# Side-chain replacements in an antibody Fv against a Nocardioides DUF2384 protein

The target is a DUF2384 domain-containing protein from Nocardioides, possibly a single domain of it (residues unprefixed): MAEQVGPDFYDERAMGEALGSDGEPLAPVEVRALREARKVLALPTADGYWVFPTWQVVDGAVLPGVAEVMAAFEGAPVWSVGLWMTTPDEQWHGRTPAEVLRSGDAETVVEAAADTAARWA

The starting Fv, numbered sequentially along its heavy (H:) and light (L:) chains, is: VH: EVQLVESGGVVVQPGGSLRLSCAASGFTFSDYVMSWVRQAPGKGLEWVSLIAPSGGNAYYADSVKGRFTISRDNSKNSLYLQMSSLRAEDTALYYCASLPLDPYYDDGDREFVWGKGTTVTVSS VL: DIQMTQSPSSLSASVGDRVTITCQASQVIGRYLNWYQQKPGKAPKLLIYDASKLYTGVPSRFSGSGSGTDFTFTISSLQPEDIATYYCQQSNFLPLTFGPGTKVDIK

This is the structural model for those sequences.
């Protein structure tokens, strides 16, 4: 599960550094606020700490569409959302939702997330 | 030598406004997330607000959101709380504090201190 | 919001006794848990952070343990100067939340 959803993860400090600019990283508590606002994909460890797949950060910003996917999956287990985002899908010729987001086509991913979330309910 | 000194607490009427200040010394203030925490008479501790080291982002308890504004001036080593639309339930001793928030990075070299507090009384 | 509970709400013990206070979070908070001491008329002071780490200058008779939702704070040998209210506090979620406090007195 973690091998697919990652395989690389930031902890809260590293996520804040990845999102920071001009030598001003976000503090870990600010990253927790983004998690709570569902602006990023955040996954709990067994210890109750949080990790963040590195693929969602490009050029100091969260990939467009991540927040909308998180909103579509409100109430779903976050590891299930992580697996969904990293599972190859026939509708994108074997690309994952994360790969499609990185290619700049957030609309199709967000629509698919809404459809999937409705079926999981 | 590490100190936080709050000021500005007074008696104020309901609906009134008040600004609290906190002067920091003895540590690198601009490196810290800073919080306001309050304690109503005879009650426990309630977190009110915190602000990022740069001052760029601030967060509030629901009970004060929209009425209170936290700010900081790193050049003056100062933290502020602007309060408006004050209610009787805002009556409390208000503390300025640096709290441990980063369990992977926090260690004994960090300064986790509280001021002595300043009293706000909201009364007719 | 994360609700924090503490047990007991108050206790009385003799000098030299072992004192144990428990704290429970309404959901998993990992080790994002701090313990504070507040003496009458004084500001709180940090004793324990990260569930179990002793803050600089705090006597070794104070300790903390736990992870997840259940935490324990212990004074191995109660001293007269330990008369205070003790609070746990979580920082994994906003808003930050404190337990209701445990008042410790000497018999």

Every structure and effect on binding described here comes from computation, not experiment.

## Step 1: H:D102E/H:Y105G

H:D102E/H:Y105G merits a look because it is predicted to impair binding severely. In CDR-H3, H:D102 forms a salt bridge with R13 and rests against P28, while H:Y105 grazes R13. Glutamate lengthens the acid and glycine may loosen the loop, but the variant cannot be placed reliably, leaving the cause open.

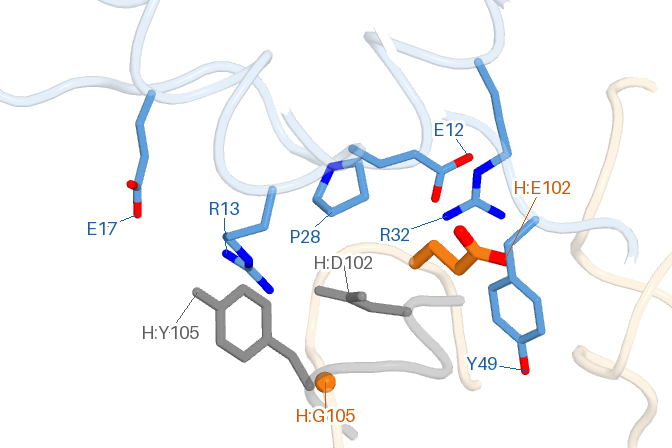
H:D102E/H:Y105G overlaid on the earlier pose near R13 and P28, with old side chains gray, new ones orange and target residues blue. Here and below, any dashes link polar atoms that lie close in one sampled model; some don't hold up in repeat predictions, and the text doesn't count them.

## Step 2: H:N57T/H:F112Y

For the H:N57T/H:F112Y variant, predicted affinity rises, and it becomes the working design. In CDR-H2, threonine keeps the asparagine's hydrogen bond to helical E30 but not its packing. H:112 makes no lasting target contact as either residue. Elsewhere, L:N92 settles against W50 and H:Y59 leaves E30. These shifts do not clearly explain the gain.

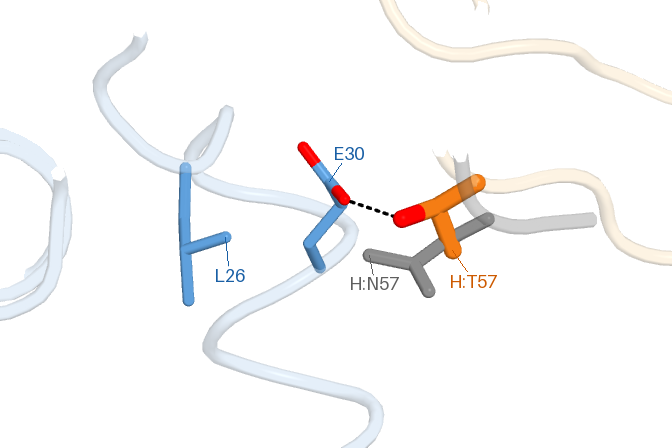
H:N57T beside L26 and E30.

## Step 3: H:D102E/L:D50N

H:D102E/L:D50N is a large predicted loss for binding, with no dependable pose. In the working design, H:D102 lies against P28, and L:D50 of CDR-L2 touches and hydrogen-bonds to Y49, on a target strand. The longer acid may fit poorly, or neutral asparagine may be a weaker partner for the tyrosine.

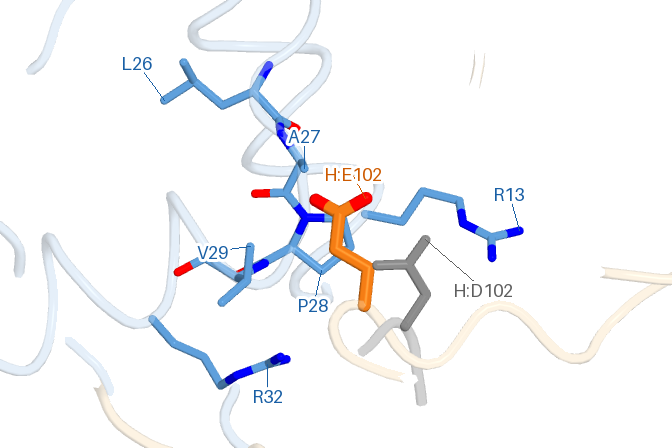
H:D102E overlaid on the earlier pose near R13 and P28.

## Step 4: L:Y32S/L:S91G

L:Y32S/L:S91G is likely a major setback, and its placement is unresolved. L:Y32 of CDR-L1 hydrogen-bonds to E12 and nestles among E12, R32, Y49 and W50, a space serine could hardly fill. L:S91 of CDR-L3 makes a backbone hydrogen bond to R32, which a more flexible glycine might unsettle.

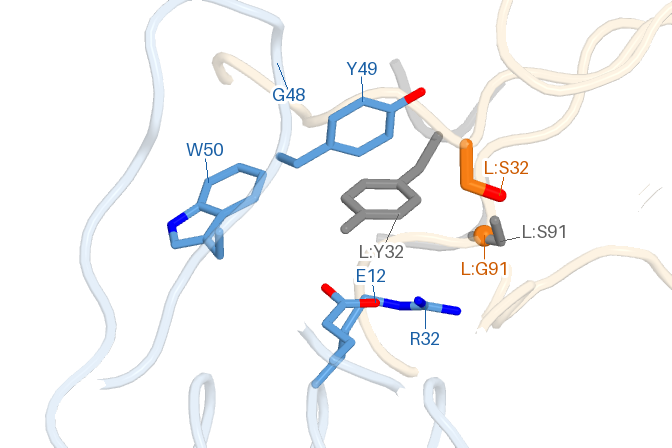
L:Y32S/L:S91G overlaid on the earlier pose among E12, R32, Y49 and W50.

## Step 5: H:T57N/H:P103V

Consider H:T57N/H:P103V, which greatly worsens predicted binding and yields no trustworthy pose. H:T57 bonds to E30, and H:P103 leans on Y49. Because asparagine made the same bond in the starting design, suspicion falls on the valine, which removes proline's restraint on CDR-H3, though it is not tested alone.

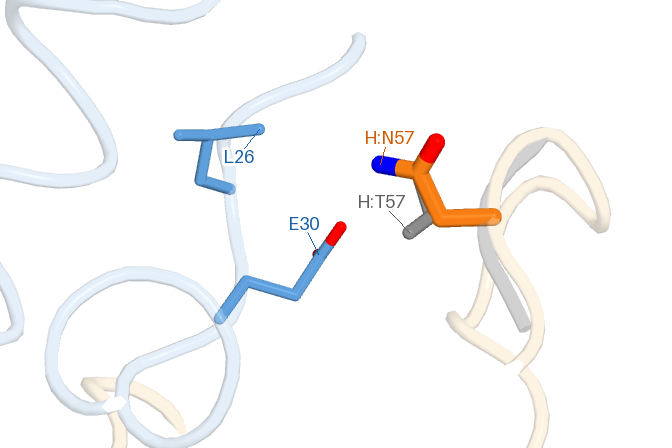
H:T57N overlaid on the earlier pose beside L26 and E30.

## Step 6: H:L101W/L:G30V

Carrying H:L101W/L:G30V, the binder is predicted to bind far worse than the working design, and its position is uncertain. H:L101 meets V29 and makes a backbone hydrogen bond to R32, while L:G30 skims G48 and W50. Both replacements add bulk close to the target, so crowding is plausible.

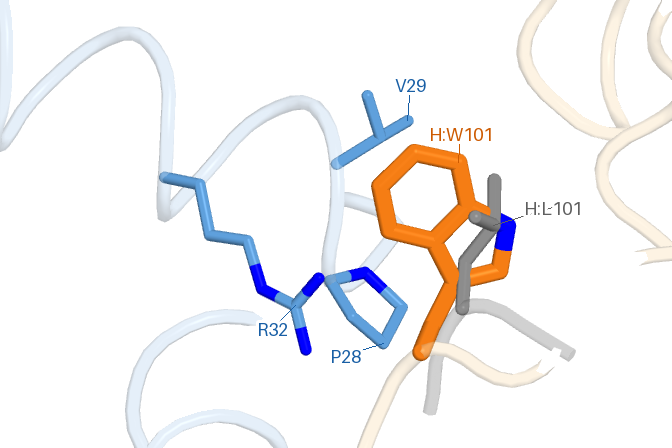
H:L101W near P28, V29 and R32.

## Step 7: L:D50K/L:S91T

L:D50K/L:S91T is notable because it sharply impairs predicted binding, leaving no credible pose. Lysine reverses the charge of L:D50 and cannot accept a hydrogen bond from Y49 as aspartate can. Threonine adds a branch where L:S91 makes its backbone bond to R32. Either could be responsible.

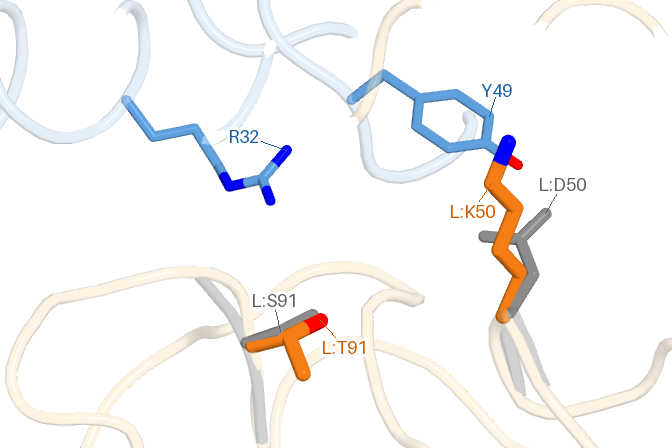
L:D50K/L:S91T overlaid on the earlier pose beside R32 and Y49.

## Step 8: H:L101V/H:D102E

For the H:L101V/H:D102E variant, predicted affinity falls steeply. Valine keeps the backbone bond to R32 but loses leucine's contact with V29, and L:R31 loses its backbone bond to G48. Glutamate stays against P28 and gains a salt bridge with R13. It can therefore fit here, yet all three variants containing it fare badly, each with another replacement.

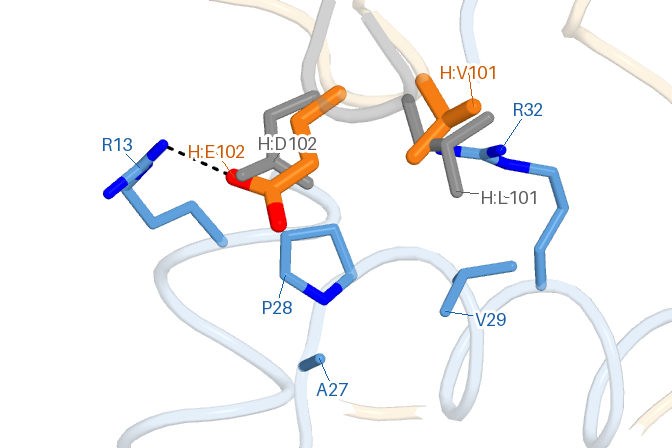
H:L101V/H:D102E near R13, P28, V29 and R32.

## Step 9: L:D50E/L:S91D/L:F93Y

L:D50E/L:S91D/L:F93Y is a predicted gain for binding and is carried forward. L:D91 retains the backbone bond to R32 and adds a salt bridge, a plausible benefit of placing an acid beside this helical arginine. L:E50 still bonds to Y49, with less packing, and L:Y93 lies against E36 as phenylalanine did. Elsewhere, H:P103 gains contacts with R13, P25 and A27, while the bonds from H:L101 to R32 and L:Y32 to E12 lapse.

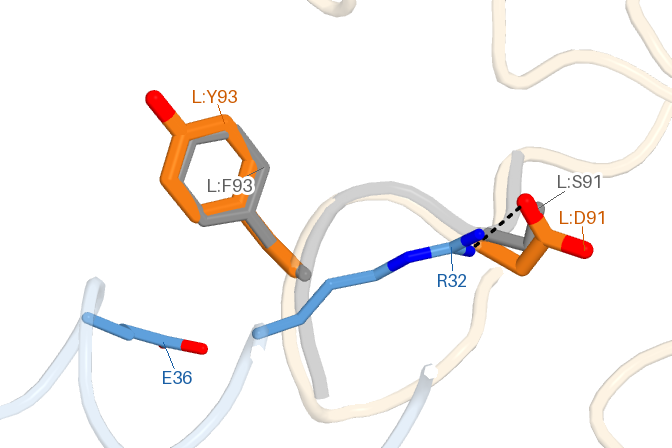
L:S91D/L:F93Y beside R32 and E36.

## Step 10: H:A52S/L:E50D

H:A52S/L:E50D is likely a wash and is not kept. H:52 only brushes E30 as either residue. Aspartate at L:50 keeps the bond to Y49 and regains its packing. Either acid seems to serve, hinting that the previous gain came from the CDR-L3 replacements.

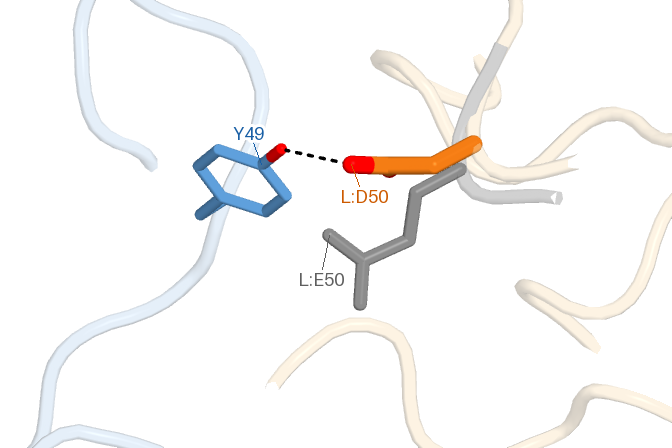
L:E50D beside Y49.

## Step 11: H:D102Y/H:D106N

Consider H:D102Y/H:D106N, which worsens predicted binding drastically and gives no reliable pose. In the working design, H:D102 only grazes P28, and H:D106 only grazes R13. Such faint contacts explain little, although losing two negative charges near R13 or adding a bulky ring might disturb CDR-H3.

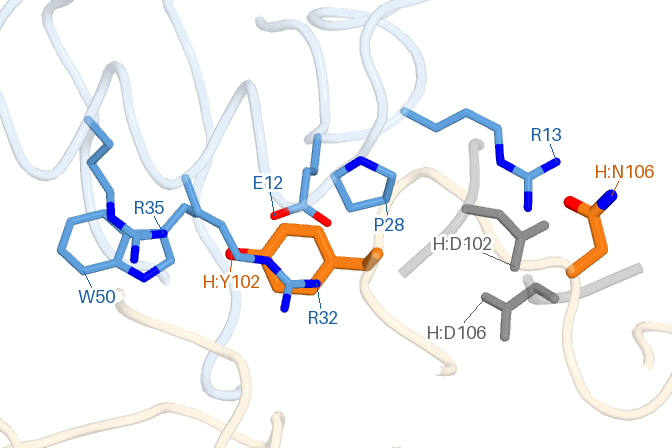
H:D102Y/H:D106N overlaid on the earlier pose near R13, P28 and R32.

## Step 12: H:P53L/H:P103D

Carrying H:P53L/H:P103D, the binder is impaired in predicted binding. Leucine loses the slight touch of H:P53 on A27. Aspartate preserves the backbone bond of H:P103 to R13 but gives up its contacts with P25 and A27, nonpolar residues that probably suit proline better. The H:T57 bond to E30 and the H:D107 salt bridge with R13 also disappear.

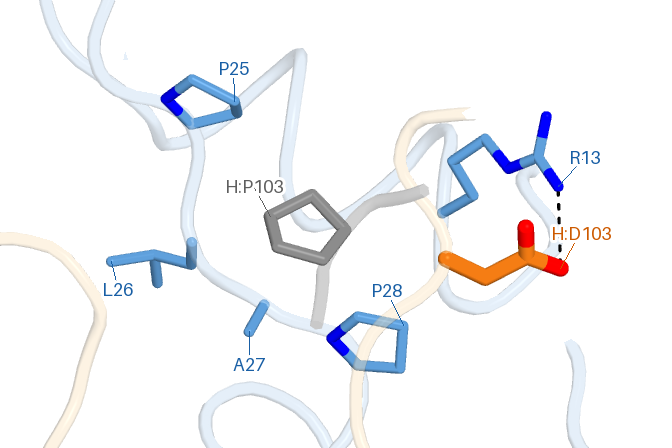
H:P103D near R13, P25 and A27.

## Step 13: H:Y59L/H:D107Q

H:Y59L/H:D107Q is of interest because it leaves predicted binding about level, so the working design stands. Leucine keeps the tyrosine's contact with A33 but not V29, which H:V33 now touches. Glutamine forfeits the salt bridge from H:D107 to R13, suggesting that this pairing is dispensable.

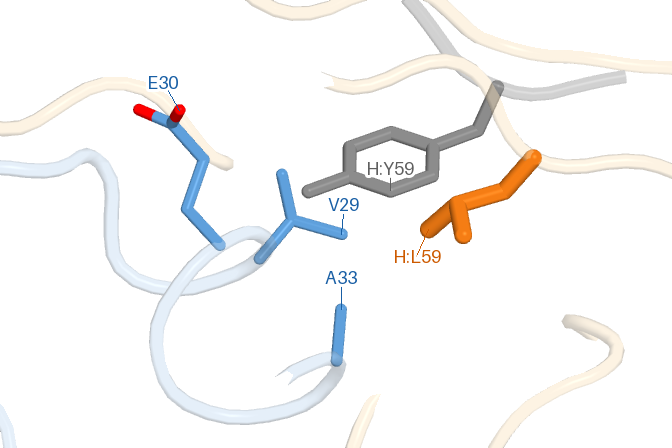
H:Y59L near V29, E30 and A33.

## Step 14: H:Y112F/L:N92D

For the H:Y112F/L:N92D variant, predicted affinity rises, and both replacements are kept. H:112 returns to phenylalanine, still without lasting target contact. In CDR-L3, aspartate preserves the asparagine's backbone bond to R35 and hydrogen bond to W50, while turning its side-chain bond with R35 into a salt bridge. That pairing is the likelier source of the gain, though it is not isolated and CDR-H3 contacts also shift.

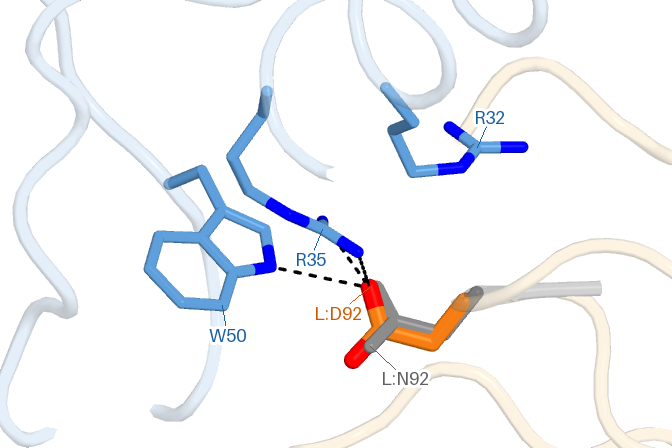
L:N92D among R32, R35 and W50.

## The resulting design

The best design carries H:N57T/L:D50E/L:S91D/L:N92D/L:F93Y and is predicted to bind far better than the start, with a confidently modelled interface: VH: EVQLVESGGVVVQPGGSLRLSCAASGFTFSDYVMSWVRQAPGKGLEWVSLIAPSGGTAYYADSVKGRFTISRDNSKNSLYLQMSSLRAEDTALYYCASLPLDPYYDDGDREFVWGKGTTVTVSS VL: DIQMTQSPSSLSASVGDRVTITCQASQVIGRYLNWYQQKPGKAPKLLIYEASKLYTGVPSRFSGSGSGTDFTFTISSLQPEDIATYYCQQDDYLPLTFGPGTKVDIK

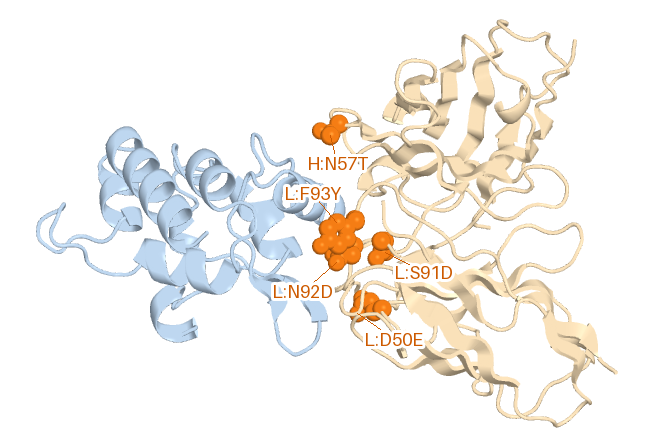
The final complex, with the target pale blue, the binder pale orange and side chains that differ from the start as orange spheres.

## What the target wants

The predictions favor aspartates at L:91 and L:92, facing R32 and R35, although the final model shows a salt bridge only from L:D92. They favor an acid at L:50 for Y49, a hydrogen-bonding threonine at H:57 for E30, and an aromatic ring at L:93 against E36. L:Y32 appears central, spanning E12, R32, Y49 and W50. In CDR-H3, the preferred residues are leucine at H:101 against V29, aspartate at H:102 beside R13 and P28, and proline at H:103 against Y49. H:52, H:59 and H:107 seem more tolerant.

The predictions argue against resizing H:L101 or H:D102, replacing H:P103, shrinking L:Y32, enlarging L:G30 or removing the negative charge at L:50. Each of these cautions rests on combined replacements, so individual blame remains an inference.